# Design review: a helical minibinder for LolB

The target was the outer-membrane lipoprotein LolB from Uliginosibacterium. The site was a face of β-strands and adjoining loops, with hydrophobic side chains among charged ones, and the binder was a 93-residue helical protein.

Target sequence: MKRFLLALITLLLTACANTPPAPQEIPPRPVRDSVQKFALSGRVAIDQGKSANNVRIMWEHNRDSDSLGFASPLGNMLAELQSSPKGARWISADGELYEARTADRLMTRFTDTPVPLDALSQWVLGRLSAQASEIRRDAQGRLLDALDQGWAVRITGYESEQANALPRTLEVEQPGLRLKLVIEEWFI

Starting binder: DEDRRERFFRRFQRLIRELERTFEAAFDNLFRRFFRELARIIEEARDDDEDDDDLEERLSDFFEKLDRQMERQFRWFAKKFRLRISRFLRENR

All structures and outcomes here are model predictions, and experiments might show otherwise. Each mutant was made from the baseline, the best design so far, and compared with it. Residues belong to the binder unless marked as the target's.

## 1. L30Y and Q73A

L30, in helix 1, only grazed target N76. Q73, in helix 2, packed against target N76 and M77 and hydrogen-bonded to the target backbone at G75 and M77. In the prediction, the pair seemed to hurt, and was dropped. The mutant had no reliable pose. Alanine may have been too short to cover the loop, or tyrosine too bulky beside it.

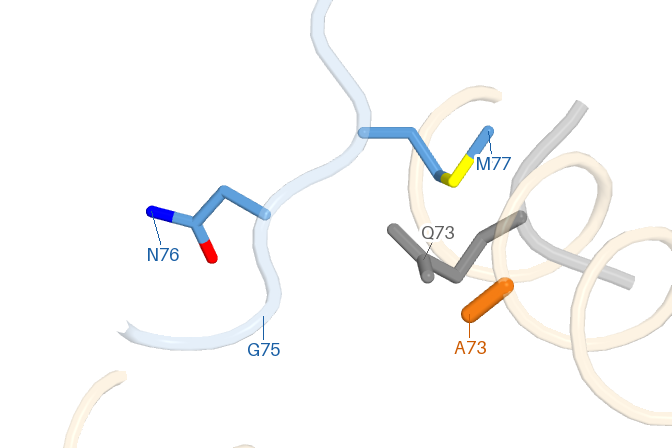
Q73A beside target G75, N76 and M77, with the old side chain gray, the new one orange and the target's residues blue. These views use one predicted model apiece and draw its polar contacts as dashes; the text follows the consensus of the predictions, so the two can differ.

## 2. R72A

R72, in helix 2, lay against target I91 and A93 and hydrogen-bonded to the target backbone at S92 and A93. The mutation likely favored complex formation, by a large computed margin, and became the baseline. A72 rested on target E80 and the pose shifted. A26 and N29 lost contacts with the target's L74–N76 loop, while R33, F34 and K65 reached target A93, D94 and G95, respectively. Despite its hydrogen bonds, the long arginine had probably kept the helix from settling.

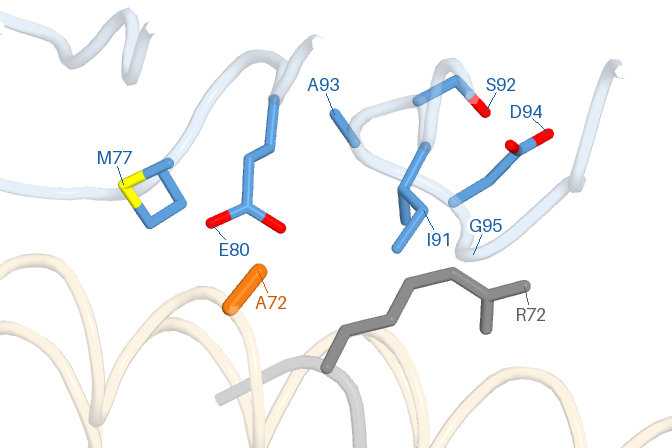
R72A with target M77, E80 and I91 through G95.

## 3. F77H and K80L

Both sites were in helix 2, where F77 brushed target G75 and K80 packed against target M58. Against the baseline, the mutant was predicted to bind tighter, and both mutations were carried forward. Each new residue kept the same partner. Leucine plausibly suited the nonpolar methionine better than a charged lysine, though neither mutation was tested alone.

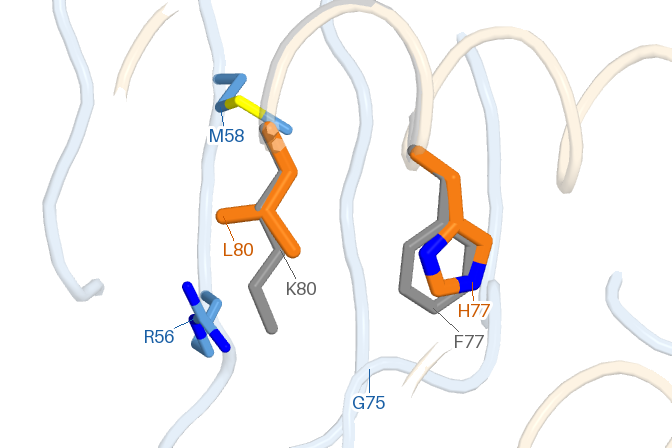
K80L and F77H near target R56, M58 and G75, with the old binder laid onto the new pose.

## 4. D28Y and Q73L

D28, in helix 1, had no lasting target contact, while Q73 still hydrogen-bonded to the target's G75 and M77 backbone and packed against its M77. The mutant was expected to keep the baseline's affinity, and was not adopted. Y28 found no partner. L73 lost the hydrogen bonds but stayed on target M77, and in the shifted pose Q69 bonded to that residue's backbone. Packing at 73 may therefore have been enough, with Q69 compensating.

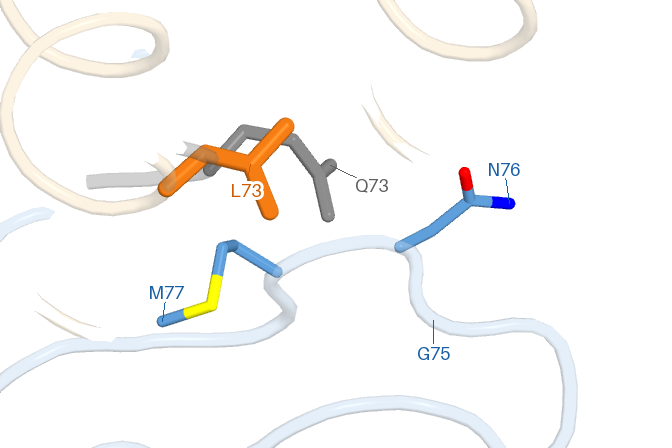
Q73L with target G75, N76 and M77.

## 5. K79R

K79, in helix 2, lay across target M58 and E60 and hydrogen-bonded to target S67. The change seemed to do nothing for predicted binding, so the baseline stood. R79 formed a salt bridge with target E60 but lost the serine bond, and packing by F81 and L83 on target L12 and M58 disappeared. The gain and losses may have canceled.

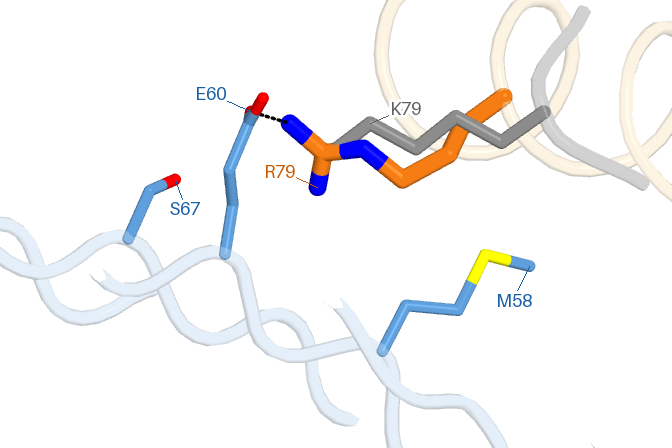
K79R with target M58, E60 and S67.

## 6. R68K

R68, in helix 2, packed against target I91 and L97 and hydrogen-bonded to the backbone of target G95. The mutation likely left complex formation unaffected in the model, and was set aside. The binder took a different pose, with K68 against target D94. The contacts did not explain why such different arrangements fared alike.

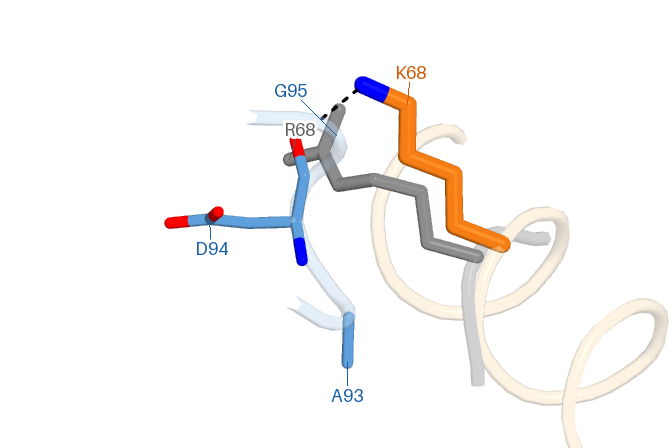
R68K near target A93, D94 and G95, with the old binder laid onto the new pose.

## 7. D28W and A72R

D28 lacked a steady partner, and A72 sat on target E80. Compared with the baseline, the mutant was predicted to bind far more weakly, and was discarded. W28 made no stable contact. R72 regained its bonds to the target's S92 and A93 backbone, and the pose changed. Since this mirrored mutant 2, bulk at 72 was the probable cause.

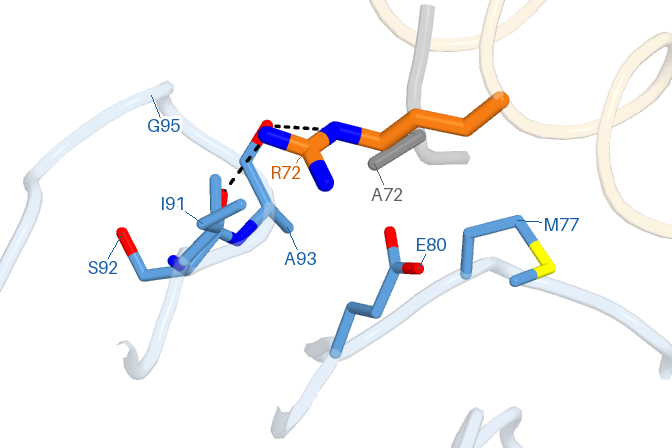
A72R with target M77, E80, I91, S92, A93 and G95.

## 8. A25L and W76H

A25, in helix 1, skimmed target N76. W76, in helix 2, spread over target R56–M58, G69–A71 and M77. The mutant was expected to lose affinity, and was not kept. L25 only brushed target L74, and H76 retained just target M58 and M77. The pose moved, costing Q69 and Q73 their bonds to the target backbone. The smaller, more polar ring probably covered this largely hydrophobic patch poorly, although A25L could have contributed.

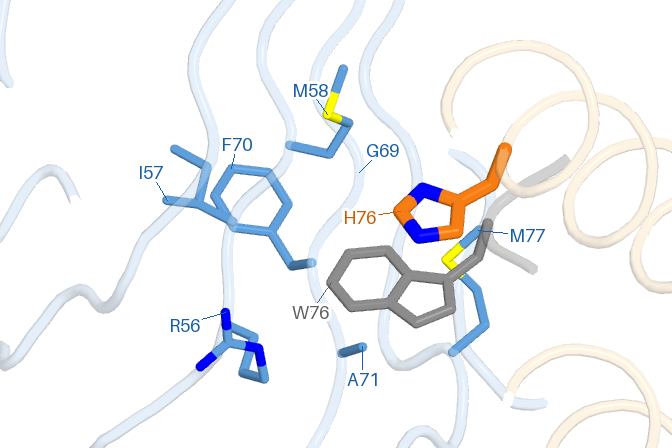
W76H over target R56, I57, M58, G69, F70, A71 and M77.

## 9. A26G and K79R

A26, in helix 1, lightly touched target G75 and N76, and K79 contacted target M58, E60 and S67. Together the changes seemed to help predicted binding, and both entered the baseline. R79 bridged to target E60, this time keeping the bond to target S67. The pose shifted, bringing N29 onto target L74 and K65 onto target D94. Because K79R alone had been neutral, the gain presumably needed G26, whose missing methyl may have let helix 1 approach the loop.

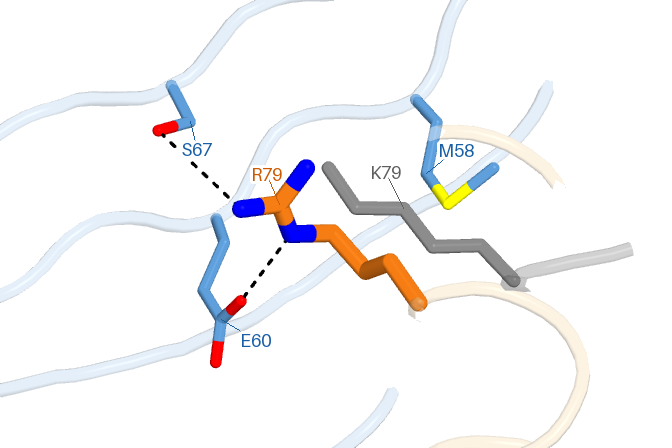
K79R with target M58, E60 and S67.

## 10. D53E and W76F

D53, in helix 2, had no regular target contact, and W76 covered the patch around target M58. The pair likely left computed complex formation unchanged, and was not retained. E53 also lacked a partner. F76 held target M58, G69, A71 and M77, and R84 no longer sat close to the like-charged target R56. A nonpolar ring apparently preserved the packing that mattered.

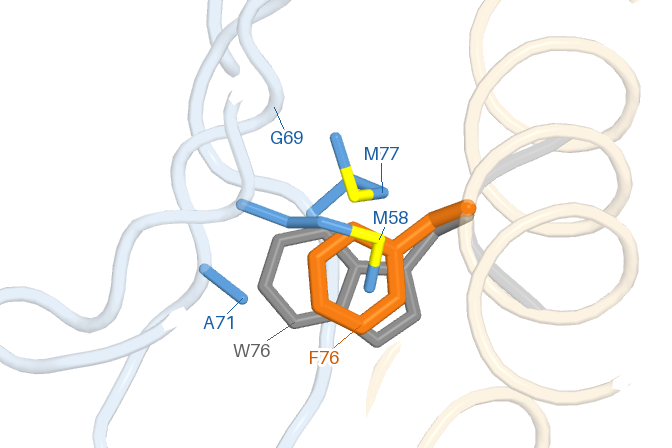
W76F with target M58, G69, A71 and M77, with the old binder laid onto the new pose.

## 11. R82K and R84H

In helix 2, R82 formed a salt bridge with target E60. R84 formed one with target E185 and packed against target F187, close to target R56. Relative to the baseline, predicted binding was much weaker, so the mutant was dropped. K82 kept its bridge, but H84 retained only target F187, and R87 lost its bond to the backbone of target W186. The likelier cause was histidine, too short and mostly uncharged to pair with the glutamate.

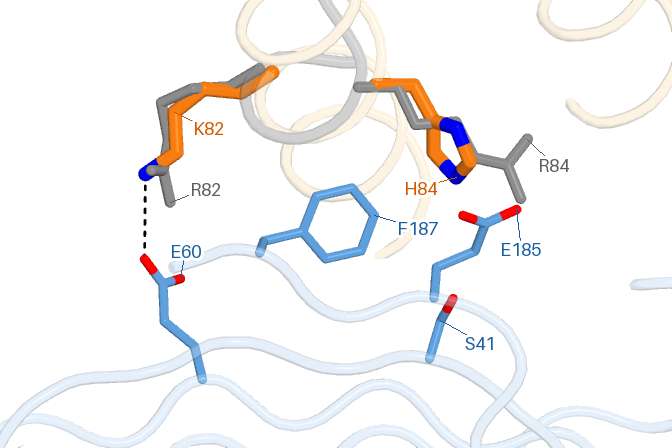
R84H and R82K with target S41, E60, E185 and F187.

## 12. E18R

E18, in helix 1, made no persistent contact with the target. The mutant was expected to match the baseline's affinity, and was not taken up. R18 made none either, so the charge reversal was presumably too remote to matter.

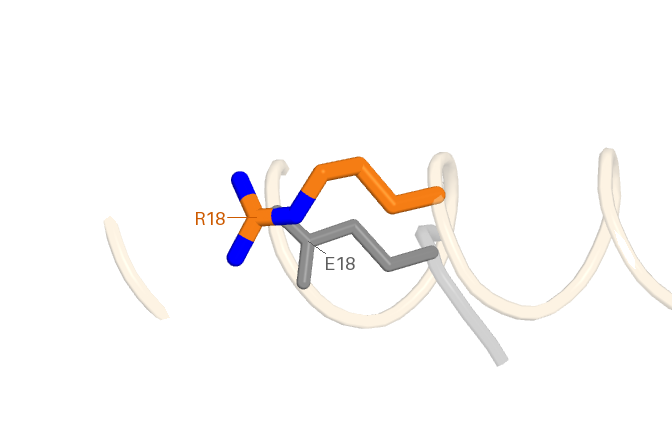
E18R, with no target residue close enough to be drawn.

## 13. L83I and R84Y

L83, in helix 2, packed against target A39 and F187, while R84 contacted target E185 and F187. The changes seemed to hurt predicted binding greatly, and neither was kept. I83 lay on target M58 and F187, and Y84 merely grazed target R56. The pose shifted, pulling N29 off target L74 and K65 off target D94, although R90 picked up target E185. As in mutant 11, losing the salt bridge at 84 was the leading suspect, but it was never isolated.

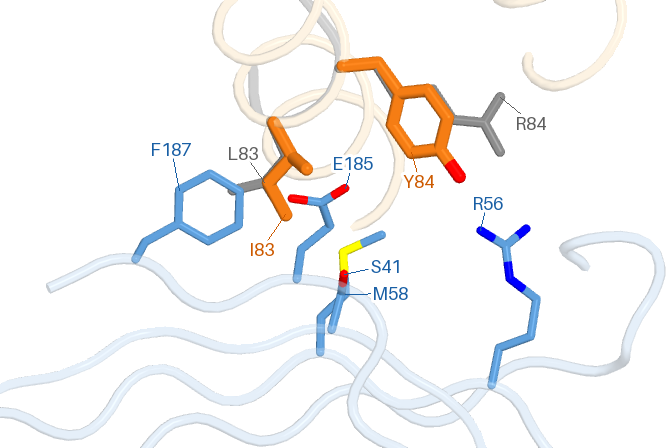
L83I and R84Y with target S41, R56, M58, E185 and F187, with the old binder laid onto the new pose.

## 14. R90Q

R90, late in helix 2, made only slight contact with target I188. The mutation likely disfavored complex formation in the model, and the baseline stayed. Q90 had no steady partner. In the shifted pose, N29 and K65 lost target L74 and D94, while helix 1 met the target's N-terminal M1, L5 and I9. The lost charge may have mattered near the target's acidic C-terminal end, but the local contacts explained little.

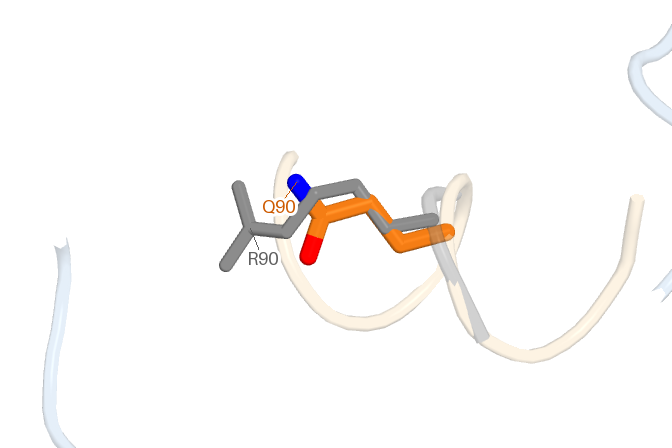
R90Q, with the old binder laid onto the new pose and no target residue close enough to be drawn.

## 15. W76F

W76 covered target R56–M58, G69–A71 and M77. Mutant and baseline were predicted to bind about equally, so tryptophan remained. F76 gave up target R56, I57 and F70 but held the rest, and R84 again lost its proximity to target R56. This supported the reading of mutant 10, that a phenyl ring sufficed.

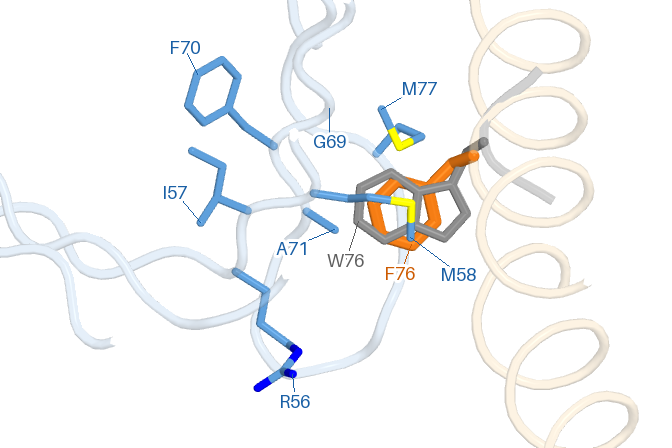
W76F over target R56, I57, M58, G69, F70, A71 and M77.

## The best design

Mutant 9 was the best overall, carrying A26G, R72A, F77H, K79R and K80L. It had a confidently modelled interface and was predicted to bind far better than the start.

Final binder: DEDRRERFFRRFQRLIRELERTFEAGFDNLFRRFFRELARIIEEARDDDEDDDDLEERLSDFFEKLDRQMEAQFRWHARLFRLRISRFLRENR

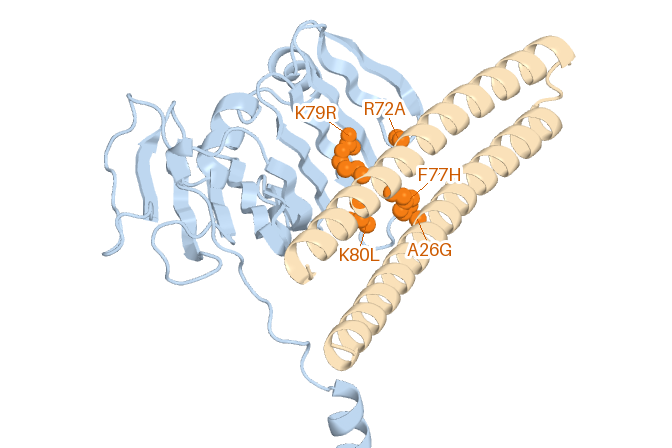
The final complex, with the target pale blue, the binder pale orange and the side chains that differ from the start as orange spheres.

## What LolB wants from a binder

The predictions favored an interface carried mainly by helix 2. Position 72 did best small, and replacing its arginine gave the clearest gain. Position 76 suited tryptophan or phenylalanine over target M58 and M77, with glutamine or leucine at 73 beside it. Leucines at 80 and 83 covered target M58, A39 and F187, though neither was tested alone.

Around that core, the predictions favored positive side chains: 79 and 82 toward target E60, arginines at 84 and 87 toward target E185, and arginine at 90. In helix 1, glycine at 26 helped alongside R79, while changes at 18 and 53, away from the target, offered nothing.

The changes to avoid were arginine at 72, glutamine at 90 and, on evidence from paired mutations, histidine at 76, the L30Y and Q73A combination, and loss of the charge at 84.